The target is a bacterial cyclic-phosphate processing Receiver domain-containing protein.

Target sequence: MKIFLDDERVPPKDWTLVRWPNEAIELLKTEKVSIISLDHDLGNDEKGTGYDVILWIEEAVATTNYDPPQILVHSANTSARQKMQAGILNINRLLKLRA

Starting nanobody (VHH) binder, numbered sequentially along the chain: QVQLQESGGGLVQAGGSLRLSCAASGSTSSIFEVGWYRQAPGKEREQVAGIFSSGTTYYADSVKGRFTISRDNDTVYLQMNSLKPEDTAVYYCAATVIGSRRYVTPEDYWGQGTQVTVSS

Predicted complex (target, then binder):
């Protein structure tokens, strides 16, 4: 399953659109997601941002044997994109330590 | 599997324009995104623009309104207008490829870089 977290855009063909971080996280818990692509700004910061998904994955990798998906970022917000990419690199570091 | 070749860099006076090209070859159908990055001496590399396979574009705040990213087949362009000395850097294109799985980070393929120098 490939999921696309976005509040406005049409996802790529054969990707599942998800609107909020909590919905993305529920799918990620199934461990059936192979690829996720994250926008950051979802229109209501009280419901979270794409960065919240990265933080959840990081915690899951740090504290369990969670097998995360490939993670892409499609945010137009450059500073958010940099923060999200740094989080993804840290997840890779945690996975290398586990292996 | 993806090779990228940048061109179009050079020396230009402030207020001038340059157009950078990024020609992709190899397994280009797997590309999800092509981004333009830059790195000035002594600074960290930053992304200035990107274009997704869907055609959606994005820009860093520092270049909005001055730079335009576009794609024609396997070539991605960066039109840089109203250039400032602060835009001086080595510019790199990078392709993010779906399905290359060693880690959670997708495989990025990078060009060699092209120097852009903006004189005051």
């Amino acid at each position: 399953m490939k999921i696309f977290l976005d509040d406005e855009r049409v996802p790529p063909k054969d990707w599942t659109l998800v609107r909020w971080p909590n919905e993305a996280i529920e799918l990620l818990k199934t461990e059936k997601v192979s690829i996720i692509s994250l926008d950051h700004d979802l229109g209501n910061d009280e419901k979270g941002t794409g960065y919240d998904v990265i933080l959840w994955i990081e915690e899951a990798v740090a504290t369990t044997n969670y097998d995360p998906p490939q993670i892409l970022v499609h945010s137009a917000n450059t500073s958010a994109r940099q923060k999200m990419q740094a989080g993804i690199l840290n997840i890779n570091r945690l996975l290398k330590l586990r292996a | 599997q993806v090779q990228l070749q940048e061109s179009g860099g050079g020396l230009v006076q402030a207020g001038g324009s340059l157009r950078l090209s990024c020609a992709a070859s190899g397994s280009t159908s797997s590309i999800f995104e092509v981004g333009w990055y830059r790195q000035a001496p002594g600074k960290e590399r930053e992304q200035v623009a990107g274009i997704f396979s869907s055609g959606t574009t994005y820009y860093a705040d520092s270049v909005k309104g001055r730079f335009t990213i576009s794609r024609d087949n396997d070539t991605v362009y960066l039109q840089m207008n109203s250039l400032k000395p602060e835009d001086t850097a080595v510019y790199y294109c990078a392709a993010t490829v779906i399905g290359s799985r060693r880690y959670v980070t997708p495989e990025d393929y990078w060009g060699q870089g092209t120097q852009v120098t903006v004189s005051s």

All structures and binding outcomes described here are computed predictions, not measurements.

With P106V, in the binder's CDR3, predicted binding deteriorates versus the reference, which is the best design so far and initially the starting sequence. Valine releases the backbone constraint of proline, but neither design is placed reliably on the target, so contacts cannot explain the loss.

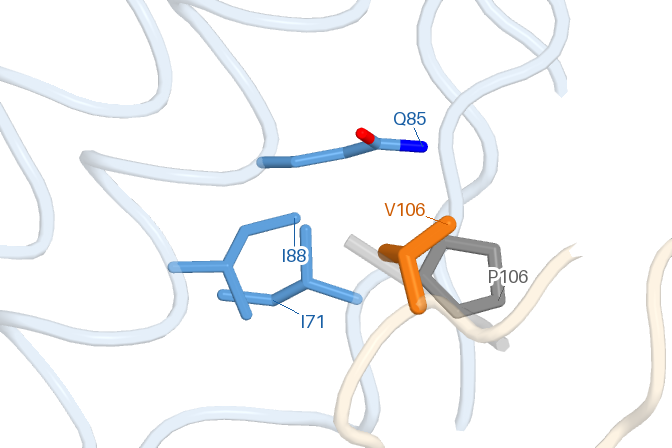
P106V beside target I71, Q85 and I88, with the old binder overlaid on the new pose, the old side chain gray, the new one orange and target residues blue. These views use one predicted model apiece and draw its polar contacts as dashes; the description keeps to bonds found in a majority of the models.

As far as predicted binding goes, Y59H in CDR2 is detrimental. A smaller, more polar ring replaces the phenol, and the binder's position remains uncertain.

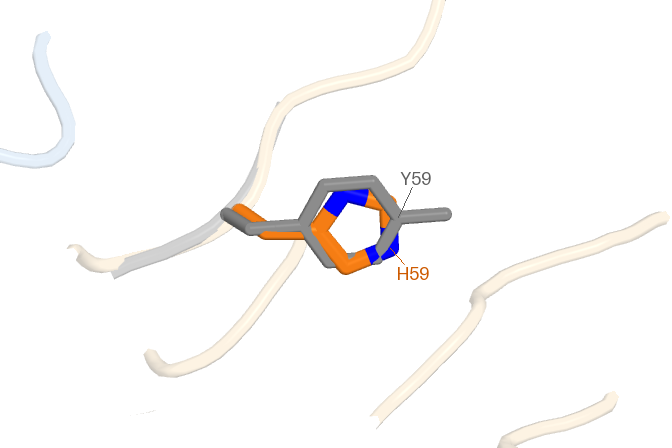
Y59H, with the old binder overlaid on the new pose and no target residue close enough to draw.

Judged against the reference, Y58H in CDR2 confers diminished predicted binding. Histidine keeps a polar ring at this position, and no dependable interface emerges to interpret.

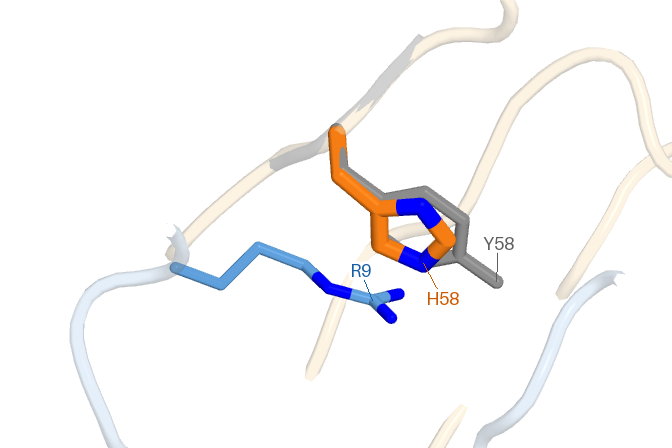
Y58H near target R9, with the old binder overlaid on the new pose.

The E33K mutant is predicted to be an impaired binder. The mutation reverses a CDR1 charge, but without a settled pose the loss cannot be traced to a target partner.

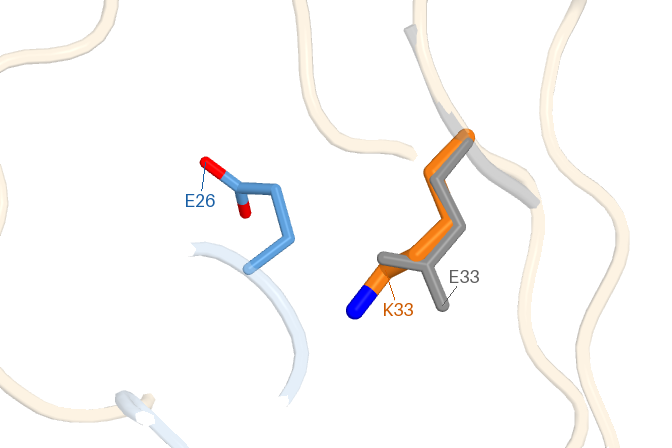
E33K near target E26, with the old binder overlaid on the new pose.

With T96S, modelled binding deteriorates versus the reference. This CDR3 side chain keeps its hydroxyl and loses a methyl group, and the binding mode stays unresolved.

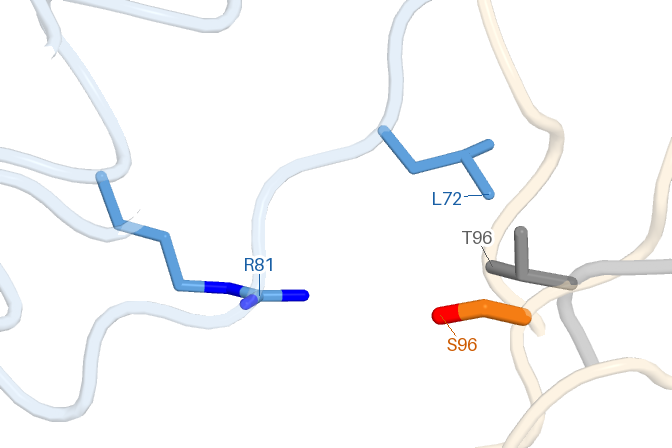
T96S with target L72 and R81.

For predicted binding, V104H in CDR3 is detrimental. A branched hydrophobic side chain becomes a polar ring, with no trustworthy contacts before or after.

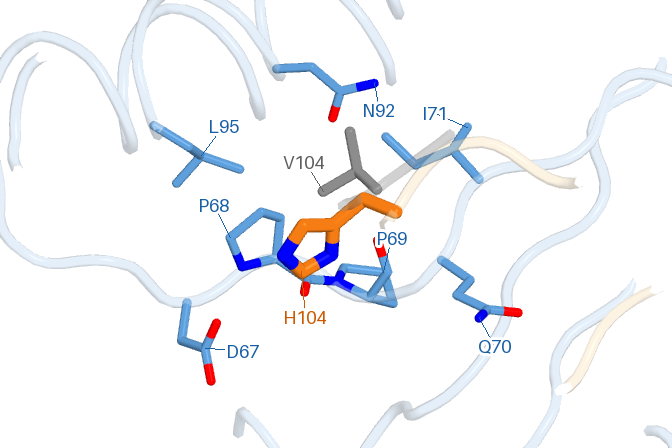
V104H with target residues including P69, I71 and L95.

Relative to the reference, T96P+Y103G confers weaker computed binding. Proline restricts the CDR3 backbone at one point, while glycine removes a ring and loosens it at another. Their effects cannot be separated, and the pose is still uncertain.

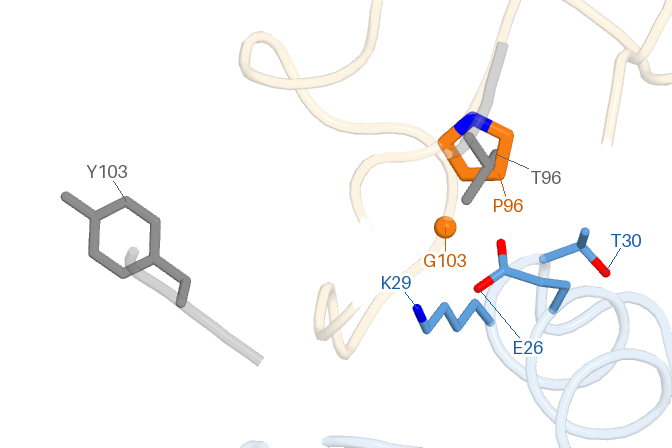
T96P+Y103G with target E26, K29 and T30, the old binder overlaid on the new pose.

The Y103R mutant is expected to be a poorer binder. A positive charge in place of the CDR3 ring yields no reliable placement, and the starting sequence remains the reference.

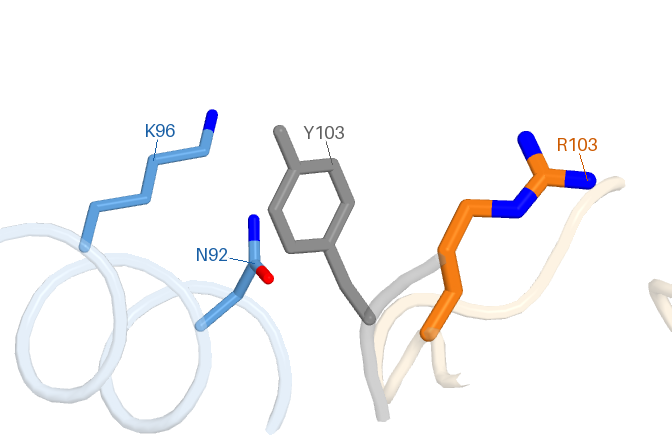
Y103R with target N92 and K96.

With Y58F, predicted binding improves over the reference. The binder now adopts a defined pose, with F58 of CDR2 resting against target A76 and R81. Only a hydroxyl has been removed, which suggests that this patch prefers a nonpolar partner and agrees with the poor result for histidine. Y58F is carried forward.

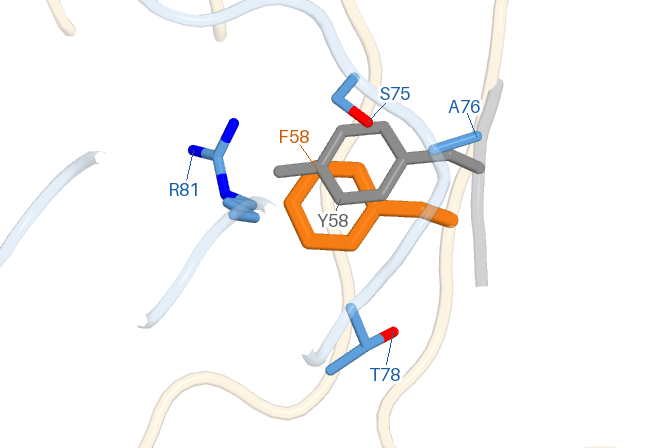
Y58F with target S75, A76, T78 and R81.

As far as modelled binding goes, F52V in CDR2 is highly beneficial. The pose shifts: F52 lies against target V73 and H74, whereas V52 meets target F4 and P12. Binder F32 likewise moves from target H74 to P12. Target R81 loses its salt bridge with binder E33 and its contact with binder F58, and instead hydrogen-bonds to Y37 and packs with Q47, both in the binder's framework. The smaller side chain plausibly lets CDR1 and CDR2 settle onto the hydrophobic surface around target F4 and P12. F52V joins the reference.

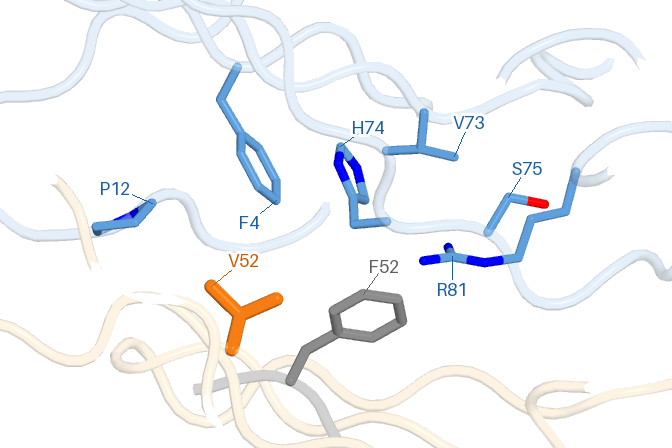
F52V with target F4, P12, V73, H74, S75 and R81.

Judged against the reference, R101G in CDR3 confers improved predicted binding. Neither residue holds a lasting contact with the target, but the neighbors gain: the backbones of binder G99 and S100 hydrogen-bond to target Q70, and binder Y103 reaches target L95. The benefit is probably indirect, with glycine's flexibility allowing the loop to fit more closely. R101G is retained.

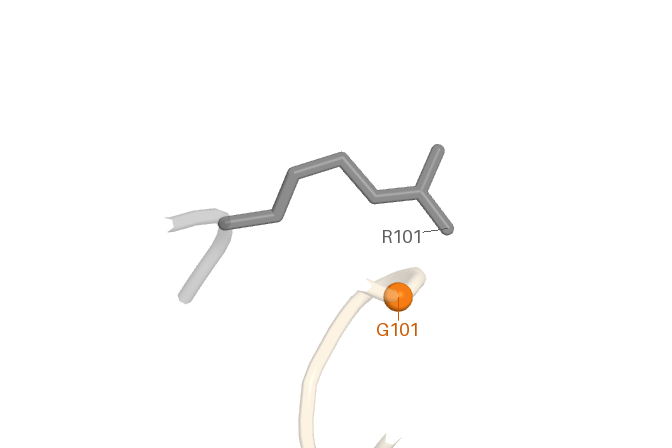
R101G, with the old binder overlaid on the new pose and no target residue near enough to show.

The F58W mutant is predicted to be a severely impaired binder. F58 lies along target H74, S75 and A76, while tryptophan keeps A76 and leans on R81. The salt bridge from binder E33 to target R81 returns. In CDR3, Y103 leaves target L95 and K96, V104 trades target P69 for L95, and R102 pairs with target D67. The indole may be too bulky to sit along this target loop, and the added salt bridges do not compensate. The reference keeps F58.

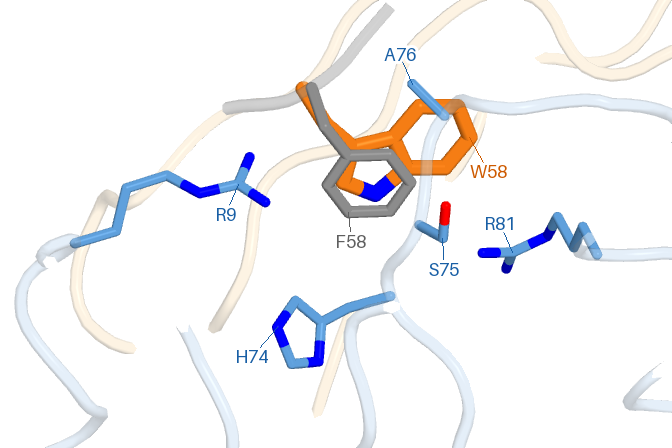
F58W with target R9, H74, S75, A76 and R81.

With V97I in CDR3, computed binding deteriorates versus the reference. Valine has no persistent target contact, and isoleucine only grazes target Q70, while binder V104 loses its contact with target P69. The extra carbon may disturb the loop for little return, and the mutation is dropped.

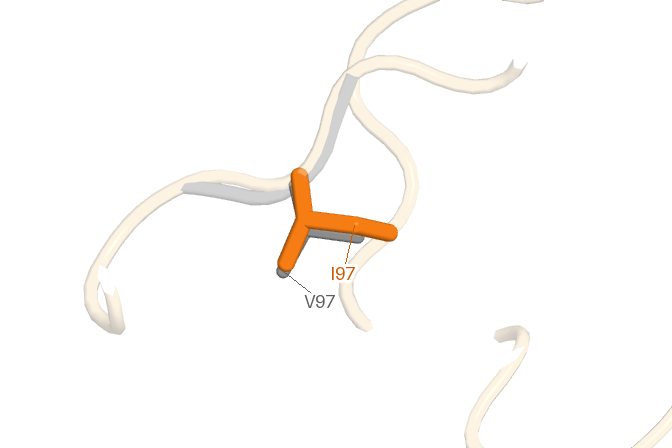
V97I, with no target residue close enough to draw.

For predicted binding, G99Q in CDR3 is beneficial. Both residues hydrogen-bond to target Q70 through their backbone, so the differences lie elsewhere. Binder R102 gains a salt bridge to target D67 and hydrogen bonds to the backbone of target D67 and P68. Meanwhile binder S100 loses its bond to target Q70, and binder Y103 leaves target L95 and K96. Glutamine may favor a loop shape that presents R102 to its acidic partner. G99Q is carried forward.

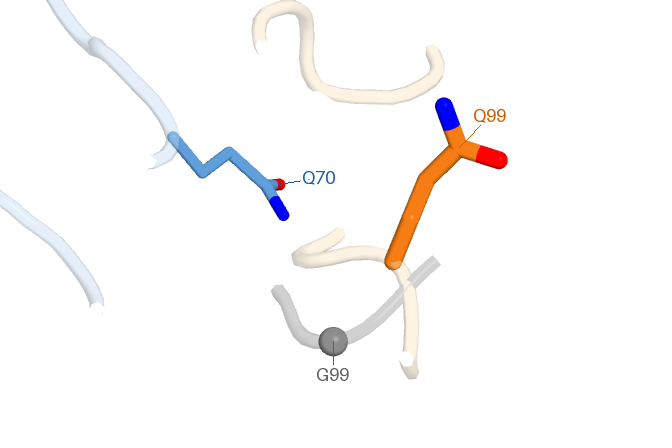
G99Q with target Q70.

Relative to the reference, T56Y in CDR2 confers greatly diminished predicted binding. Threonine sits against target R9 and hydrogen-bonds to the backbone of target V10. Tyrosine gives up that bond, hydrogen-bonds to R9 instead, and touches target H74 as well as R9. Binder F32 returns from target P12 to H74, and target R81 exchanges binder Y37 and Q47 for E33 and F58. This reverses much of the rearrangement seen with F52V, suggesting that the large ring does not fit the favored pose. T56 stays.

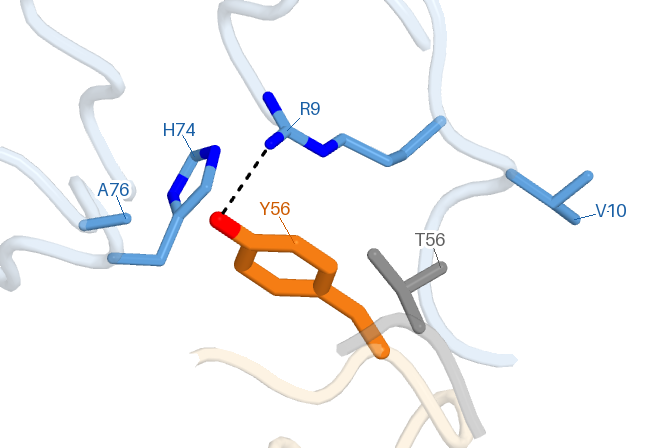
T56Y with target R9, V10, H74 and A76.

The F58V+I98P mutant is predicted to be an improved binder. In CDR2, V58 keeps phenylalanine's contacts with target H74 and A76 but not S75. In CDR3, I98 rests on target W15 and I35, whereas P98 only brushes target I35, Q70 and L72. Elsewhere, binder F32 gains target F4 and binder T96 gains target L72. Binder S54 loses target P12, binder V104 loses target I91, and binder R102 loses its bond to the backbone of target D67. Better seating on the target's hydrophobic strands may outweigh these losses, but neither mutation is tested alone, so neither can take the credit. Both are retained.

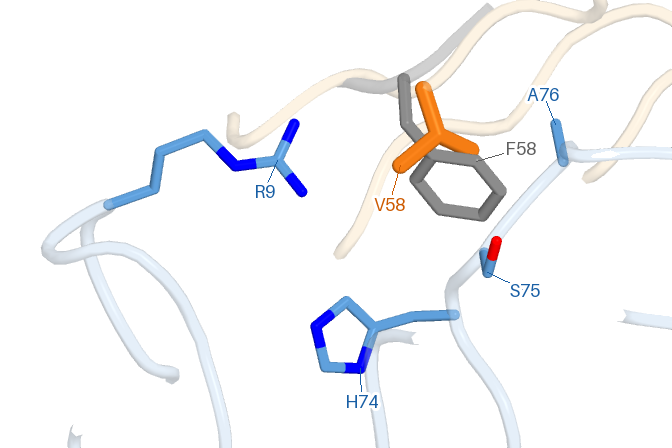
F58V with target R9, H74, S75 and A76.

The best design overall is F52V+F58V+I98P+G99Q+R101G, which has a confidently modelled interface and is predicted to bind far better than the start.

Its sequence is: QVQLQESGGGLVQAGGSLRLSCAASGSTSSIFEVGWYRQAPGKEREQVAGIVSSGTTVYADSVKGRFTISRDNDTVYLQMNSLKPEDTAVYYCAATVPQSGRYVTPEDYWGQGTQVTVSS

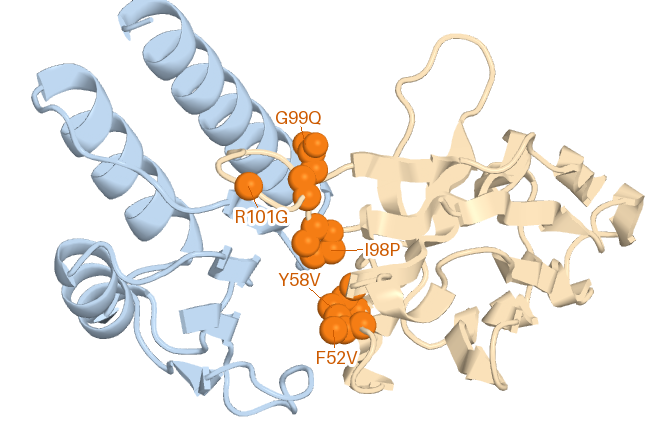
The whole final complex, with the target pale blue, the binder pale orange and side chains that differ from the start as orange spheres.

The predictions favor a binder that covers the target's hydrophobic strand surface and makes polar contacts around it. The aromatic binder F32 lies against target F4, P12, W15, S37 and L72, and binder T96 and P106 also meet L72. The aliphatic binder V104 contacts target I71 and L95 and pairs its backbone with that of I71. Binder Y37 and Q47 hydrogen-bond to target R81, and binder E46 to target T78. These roles rest mainly on the modelled contacts, since none of these positions is mutated within a defined pose.

In CDR2, the predictions favor compact side chains: valine at 52 against target P12, small hydroxyl-bearing residues at 54 and 56 for the backbone of target V10, and a nonpolar residue no larger than phenylalanine at 58 beside target H74 and A76. In CDR3, they favor glutamine at 99 and glycine at 101, apparently for a loop shape that offers backbone hydrogen bonds to target Q70 and the positive charge of R102 to target D67.

The predictions disfavor large rings at binder positions 52 and 56, tryptophan or a polar ring at 58, and isoleucine at 97. An added salt bridge is no guarantee of stronger predicted binding, since binder E33 pairs with target R81 in both severely impaired mutants. The favored arrangement instead holds R81 with the polar framework side chains Y37 and Q47.